Our starting design is a nanobody of 125 residues, modelled with its CDR3 loop lying along a strand of the target, a halobacterial output domain-containing protein from Natrialbaceae.

Here is the target: MATEHHRNDIGGNSSTDEQTYVFSPEKAPSLAVVEAVASASETDPTAIPPLYDAIEPDALDATFESASSQPGATRRVSFSYDGFDVTVDGGPAVTVTLE

And here is the starting binder: QVQLQESGGGLVQAGGSLRLSCAASGRTFSDLAMGWYRQAPGKEREFVATILSNGFTFYADSVKGRFTISRDNAKNTVYLQMNSLKPEDTAVYYCAAAVNLYEKIVNSPGSYDYWGQGTQVTVSS

Here is the predicted structure of the unmutated complex.
Amino acid sequence: MATEHHRNDIGGNSSTDEQTYVFSPEKAPSLAVVEAVASASETDPTAIPPLYDAIEPDALDATFESASSQPGATRRVSFSYDGFDVTVDGGPAVTVTLE
Amino acid sequence: QVQLQESGGGLVQAGGSLRLSCAASGRTFSDLAMGWYRQAPGKEREFVATILSNGFTFYADSVKGRFTISRDNAKNTVYLQMNSLKPEDTAVYYCAAAVNLYEKIVNSPGSYDYWGQGTQVTVSS
Repeated sequence: MATEHHRNDIGGNSSTDEQTYVFSPEKAPSLAVVEAVASASETDPTAIPPLYDAIEPDALDATFESASSQPGATRRVSFSYDGFDVTVDGGPAVTVTLE
Repeated sequence: QVQLQESGGGLVQAGGSLRLSCAASGRTFSDLAMGWYRQAPGKEREFVATILSNGFTFYADSVKGRFTISRDNAKNTVYLQMNSLKPEDTAVYYCAAAVNLYEKIVNSPGSYDYWGQGTQVTVSS
């Protein structure tokens, strides 16, 4: 019988606690970040700090809006938010990696 | 309900290649995200690769450039082409499937709804 794990450990090492969320291509990166962080912290999205305290959401979204039209362009943004090291990757799908 | 059956495992020399297959039966394959995990003795199940229903792929860093995941929706089958095999690739390889992986963690076993029985891959030095 398979055992499911919930991310509920506090203070784990960053490399072993890495989580990569995948979102549909039409999801705004700013929204994807908030949803990933809320899920990882097991917290209501309304209870986590507003994203603009960490990064300007419209600028984040605009960075990835142009990624599909510029092959080879840098498509990765990293910043700290709500206790996570957040990395956003653009491409065929929006991915958010939390460490 | 989906059932998954792996095949193609075996014994191979280091530097060699194998191709694993996983056939899905039961319900609709074309909407599933399909993945491969592996487990060496005494270790936790480790993410290898996933392919989404739209063809997007994800790989563990340890296999990037050596392994390729692909799918054939007409045959309800996902493949893992493994090249440049190393002794540390020795493990039981499991096929996994998820009904919807969006908004879930791609490299977490808990994101996958269905699992195969596993196929042994042994890489000798």

Every structure and every effect on binding here is a computed estimate, plausible perhaps, but never measured. Numbering runs sequentially along each chain, with no antibody scheme.

In the binder's CDR3, Glu103 and Lys104 make backbone-to-backbone hydrogen bonds with target Val22, and Val106 does the same with target Thr20, whose backbone also bonds to binder Asn107. The binder's Leu101, Tyr102 and Ile105 rest against this same stretch. From CDR2, Phe56 meets target Pro92, and Phe58 covers target Val22 and Thr95. We compare each mutant with the best design so far, which we call the reference.

Engineered into the reference, Lys104Glu loosens predicted binding. Glutamate keeps the backbone hydrogen bond that lysine makes with target Val22, so the contacts don't explain the loss. One possibility is that swapping a positive charge for a negative one is unwelcome beside a target so rich in acidic residues. We keep the lysine.

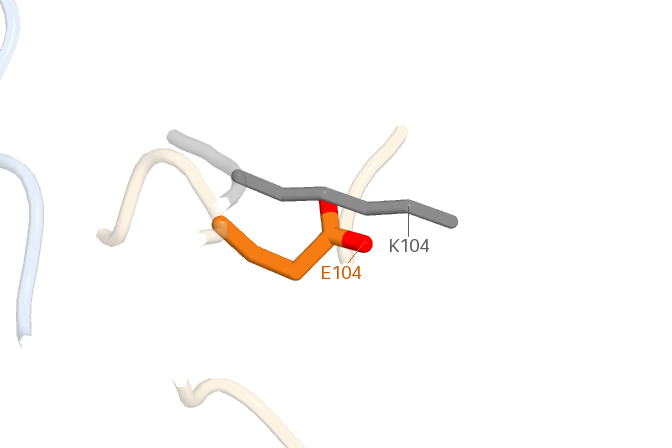
Lys104Glu is shown with the old side chain in gray and the new in orange; target residues, blue in these close-ups, are too distant to appear here. The close-ups each come from a single predicted structure, whose polar contacts are dashed; the description keeps to bonds found in a majority of the models.

We try Lys104Arg/Ile105Tyr, and binding drops sharply, according to the model. In the reference, Lys104 bonds to the backbone of target Val22 and Ile105 lies against target Gln19 and Tyr21. The mutant cannot be placed reliably. Both new side chains are larger and might crowd the strand, but we cannot separate their effects.

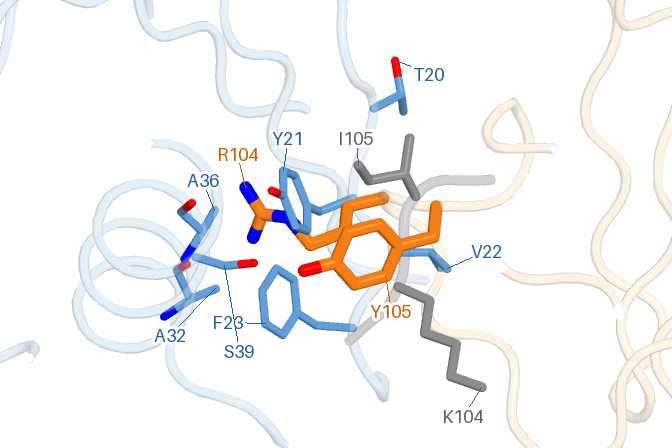
Lys104Arg/Ile105Tyr is overlaid on the reference pose, near target residues including Thr20, Tyr21, Val22 and Phe23.

Should the binder carry Phe56Asn, its affinity is expected to hold steady. The small, polar asparagine touches target Pro92, as the phenylalanine does. That suggests this CDR2 position can meet the target's loop without an aromatic ring. With nothing gained, the reference stays as it is.

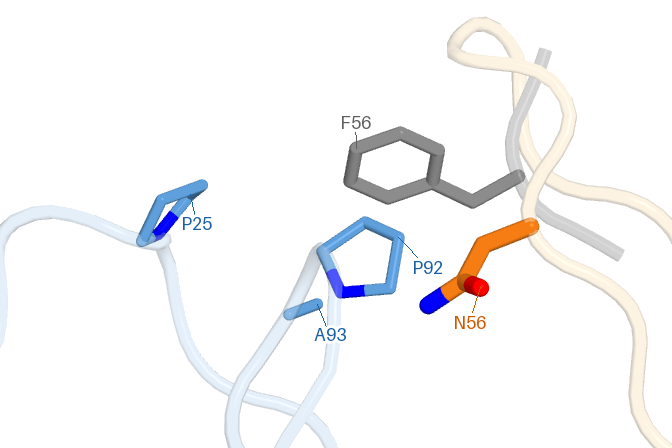
Phe56Asn appears beside target Pro25, Pro92 and Ala93.

The binder with Leu101Phe underperforms the reference in predicted binding. Leucine leans on target Val22, a simple meeting of two aliphatic side chains, whereas the model is unsure where the phenylalanine version sits. The ring is hydrophobic too, so its bulk or rigid, flat shape may be the difficulty.

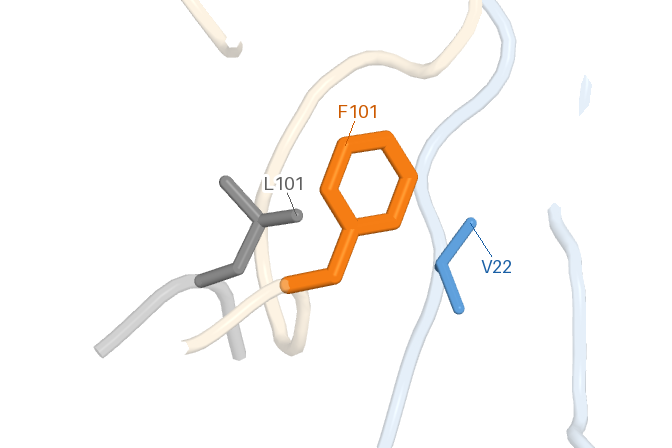
Leu101Phe is shown with target Val22.

When it comes to Val106Thr, modelled binding suffers badly. Valine pairs its backbone with target Thr20, and with threonine no dependable arrangement emerges. Notice how small this edit is: a methyl group becomes a hydroxyl, and the shape hardly changes. Since threonine could make the same backbone bond, we might infer that the nonpolar character of this side chain matters.

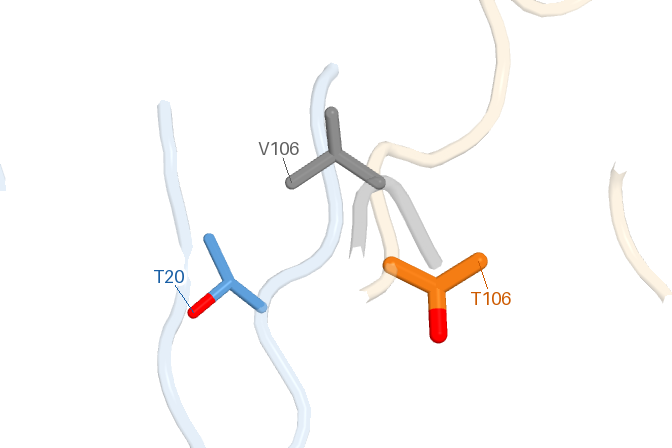
Val106Thr is overlaid on the reference pose beside target Thr20.

The Leu101Gly mutant is predicted to be a much weaker binder than the reference. Glycine removes the side chain that touches target Val22, and the binder's placement becomes uncertain. It also frees the backbone, so the cost could come from lost packing, a floppier CDR3, or both. Leucine stays.

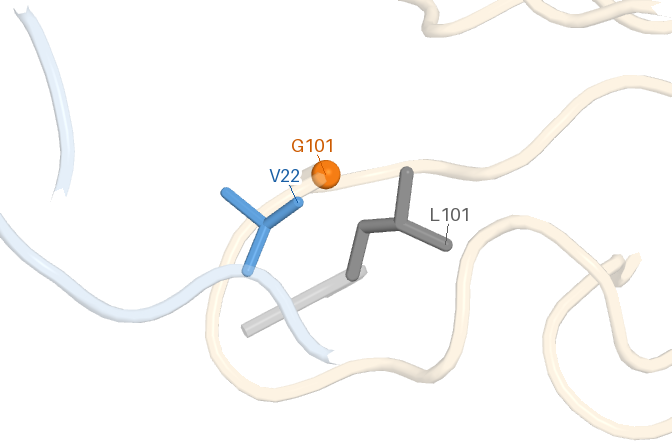
Leu101Gly is shown next to target Val22.

Built into the reference, Ile105Asn tightens predicted binding. Asparagine sits against target Gln19 and Tyr21, just as isoleucine does, while binder Lys104 loses its backbone hydrogen bond to target Val22. The contacts alone therefore offer no clear reason for the gain. Perhaps a compact amide suits a glutamine and a tyrosine better than a branched hydrocarbon does. We carry Ile105Asn forward in the new reference.

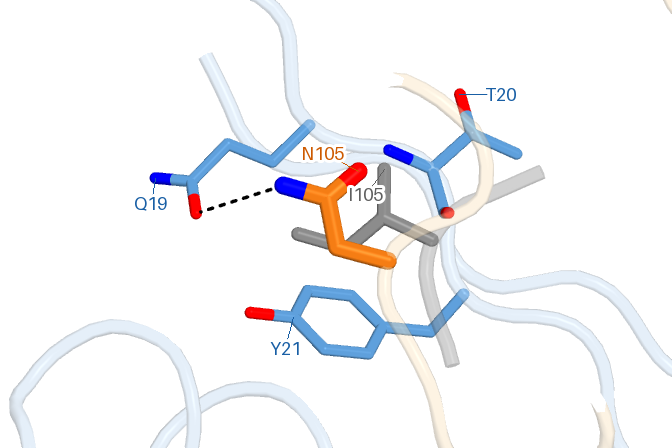
Ile105Asn appears with target Gln19, Thr20 and Tyr21.

We try Glu103Gly/Lys104Phe, and computed binding falls steeply. Binder Glu103 touches target Phe23 and forms a salt bridge with target Lys27, although it also lies near the like charge of target Glu35. Glycine gives up all of that and keeps only the backbone bond to target Val22. At position 104, where lysine only grazes the strand, phenylalanine restores a backbone bond to Val22.

The effects spread along the loop. Binder Asn107 gains contact with target Gln19, but binder Tyr102 comes away from target Val22 and Phe23, and binder Val106 from Val22. That lost hydrophobic packing may explain the fall, though this pair alone cannot tell us which edit is responsible.

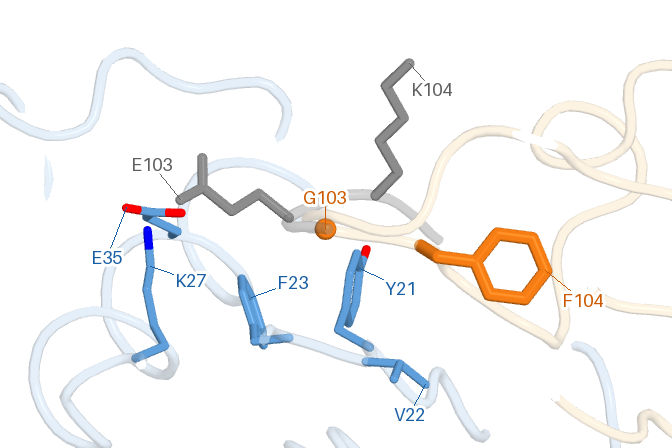
Glu103Gly/Lys104Phe is shown among target Tyr21, Val22, Phe23, Lys27 and Glu35.

Should the binder carry Tyr102Val, its predicted affinity falls a long way. Tyrosine spans target Val22, Phe23 and Ser24, where the strand runs into a loop, and valine reaches only Phe23. Binder Val106 also loses its contact with target Val22. A new hydrogen bond from binder Asn105 to the backbone of target Thr20 apparently cannot make up for the broad surface of the ring.

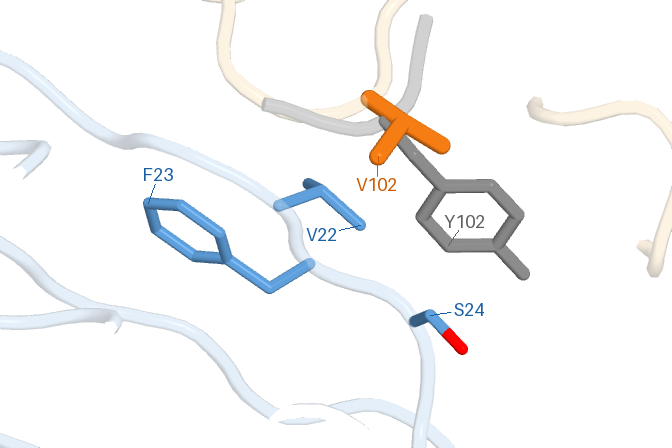
Tyr102Val appears against target Val22, Phe23 and Ser24.

The binder with Glu103Phe/Lys104Tyr falls far short of the reference in modelled binding. Two charged residues become aromatic, removing the acid that pairs with target Lys27 and putting a ring where lysine only skims the strand. No trustworthy pose results, so we have no new contacts to read. Adjacent rings may be hard to fit where the two backbones run so close.

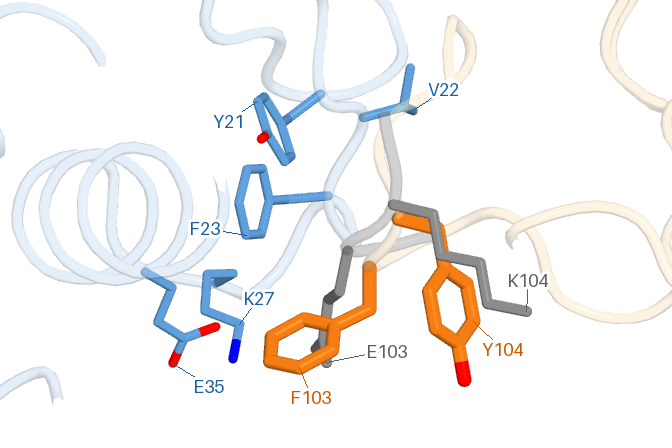
Glu103Phe/Lys104Tyr is shown with target Tyr21, Val22, Phe23, Lys27 and Glu35.

As for Asn105Gly, predicted binding suffers. Asparagine nestles against target Gln19 and Tyr21, whereas glycine merely brushes target Thr20 and Tyr21. This suggests that asparagine's advantage over isoleucine involves more than shedding hydrophobic bulk, and that its side chain contributes something of its own.

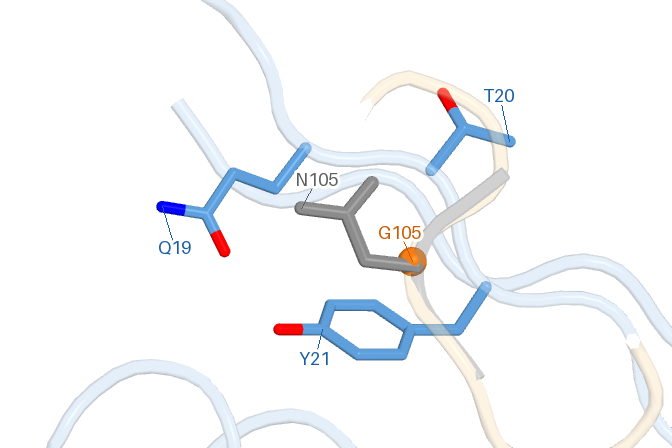
Asn105Gly appears beside target Gln19, Thr20 and Tyr21.

The Leu101Ile mutant is about level with the reference in computed binding. In this reference, leucine makes only glancing contact with target Val22. Isoleucine sits more fully against it, and binder Asn105 gains a hydrogen bond to the backbone of target Thr20, yet there is no clear benefit. Alongside the phenylalanine and glycine results, this points to a preference for a medium aliphatic side chain. We keep leucine.

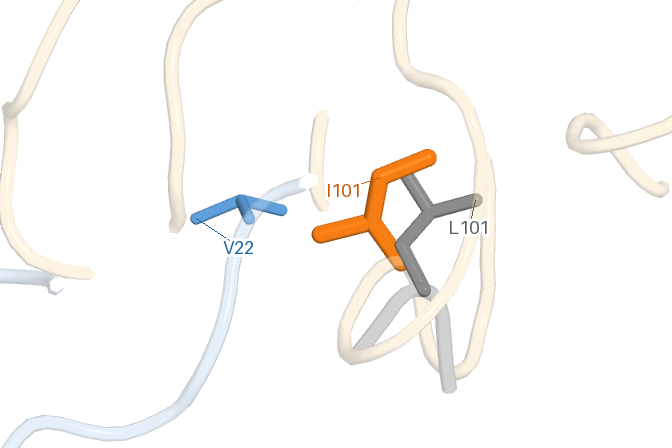
Leu101Ile is shown with target Val22.

Introduced into the reference, Phe56Lys/Asn105Thr greatly loosens predicted binding. One edit puts a charge at the position facing target Pro92, and the other replaces the amide lying on target Gln19 and Tyr21. The model settles on no convincing placement. Threonine branches close to the backbone, like the isoleucine we started with, which might matter, but either edit could be at fault.

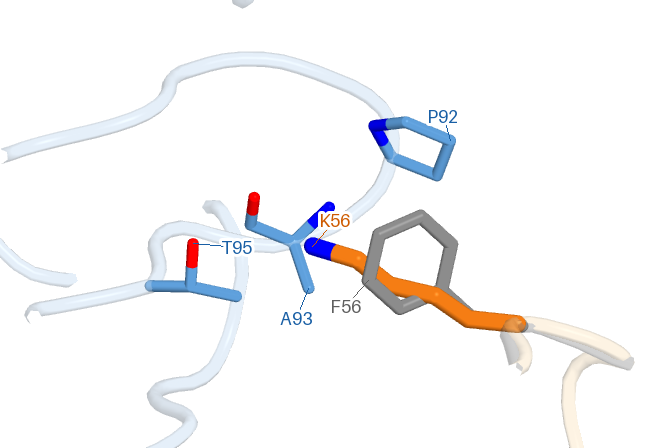
The Phe56Lys edit is overlaid on the reference pose near target Pro92, Ala93 and Thr95.

We try Lys104Phe alone, and binding drops heavily in the model. Lysine has only a light touch on target Thr20, Tyr21 and Val22, yet with phenylalanine the binder's position becomes doubtful. Direct contacts don't account for this; the lysine may matter through its charge or the shape of the loop. This edit could thus have been enough to sink Glu103Gly/Lys104Phe.

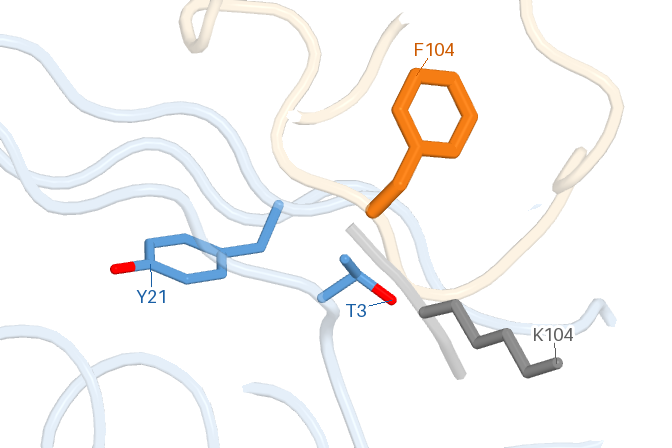
Lys104Phe appears with target Thr3 and Tyr21.

Should the binder carry Phe56Leu, its affinity is predicted to rise. Leucine rests on target Pro92 as phenylalanine does, so no new contact explains the gain. A smaller side chain that is still hydrophobic may fit this loop more comfortably, which would agree with the polar asparagine merely breaking even. Phe56Leu joins Ile105Asn in the reference.

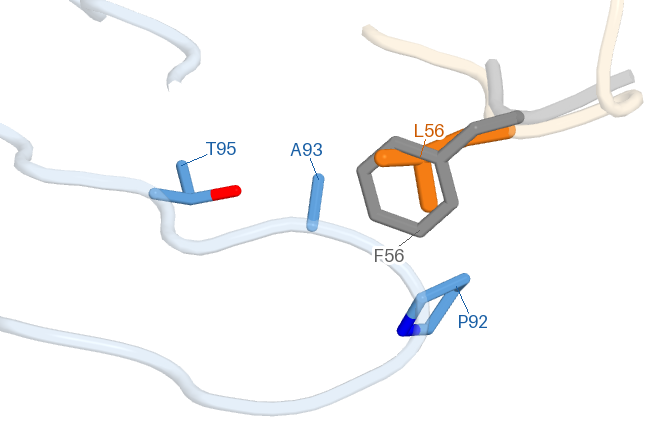
Phe56Leu is shown beside target Pro92, Ala93 and Thr95.

The binder with Glu103Phe/Asn105Tyr trails the reference by a wide margin in predicted binding. In the reference, Glu103 pairs with target Lys27, while Asn105 now hydrogen-bonds to target Gln19 and touches target Tyr21. With rings replacing both polar groups, the complex cannot be modelled with confidence. Every mutant with an aromatic residue at either position has fared poorly, though always in company with another edit.

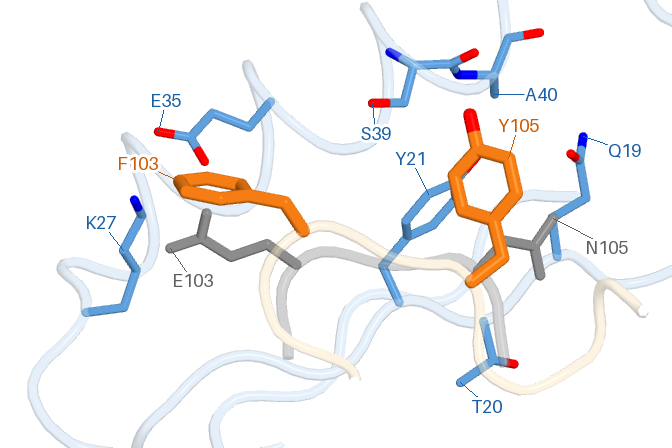
Glu103Phe/Asn105Tyr is overlaid on the reference pose, with target residues including Gln19, Tyr21, Lys27 and Glu35.

With Glu103Gly/Asn107Arg, predicted binding improves. Where asparagine offers a hydrogen bond to the backbone of target Thr20, arginine lies along target Glu18 and Thr20, forming a salt bridge with the first and a hydrogen bond with the second. Gly103 keeps the backbone bond to target Val22. It gives up contact with target Phe23 and the salt bridge to Lys27, but also removes an acid from beside target Glu35.

Elsewhere, binder Asn54 gains a hydrogen bond to the backbone of target Pro92, and binder Asn105 loses its bond to target Gln19. Better charge matching is a plausible explanation, although neither edit is tested alone. We carry both forward.

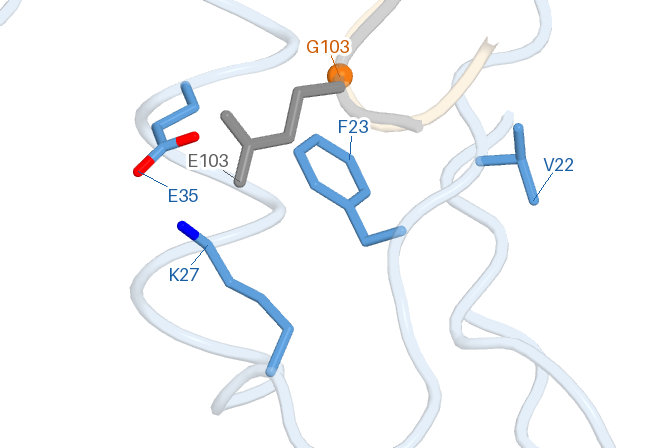
The Glu103Gly edit is shown with target Val22, Phe23, Lys27 and Glu35.

The best design overall is therefore Phe56Leu/Glu103Gly/Ile105Asn/Asn107Arg, which is predicted to bind far better than the starting design.

Here is its sequence: QVQLQESGGGLVQAGGSLRLSCAASGRTFSDLAMGWYRQAPGKEREFVATILSNGLTFYADSVKGRFTISRDNAKNTVYLQMNSLKPEDTAVYYCAAAVNLYGKNVRSPGSYDYWGQGTQVTVSS

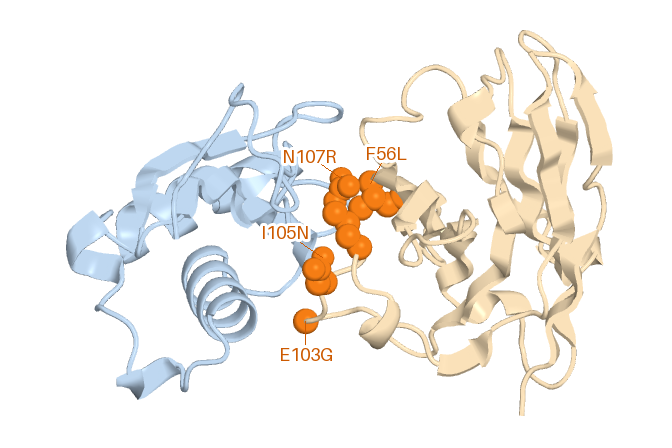
The whole final complex is shown with the target in pale blue, the binder in pale orange, and the side chains that differ from the start as orange spheres.

So what does this target want from a binder? The predictions favor a CDR3 that pairs its backbone with the target's strand, through binder position 103 at target Val22 and binder position 106 at target Thr20. Around that pairing they favor hydrophobic cover: a broad ring at Tyr102, a nonpolar valine at 106, and leucine or isoleucine at 101. Binder Phe58 also covers target Thr20, Val22 and Thr95, though no mutant tests it. At binder position 56, leucine does best of the residues tried, even though it is not among the main contacts of the final complex.

For the binder's polar positions, the predictions favor asparagine at 105 against target Gln19 and Tyr21, lysine retained at 104, and arginine at 107 reaching target Glu18, together with glycine at 103. Framework Asp61 of the binder sits near that same glutamate, a possible repulsion left untested. The predictions disfavor glutamate or phenylalanine at 104, phenylalanine at 101, glycine at 101 or 105, valine at 102 and threonine at 106. They also disfavor aromatic rings at 103 and 105, at least in the combinations we have seen.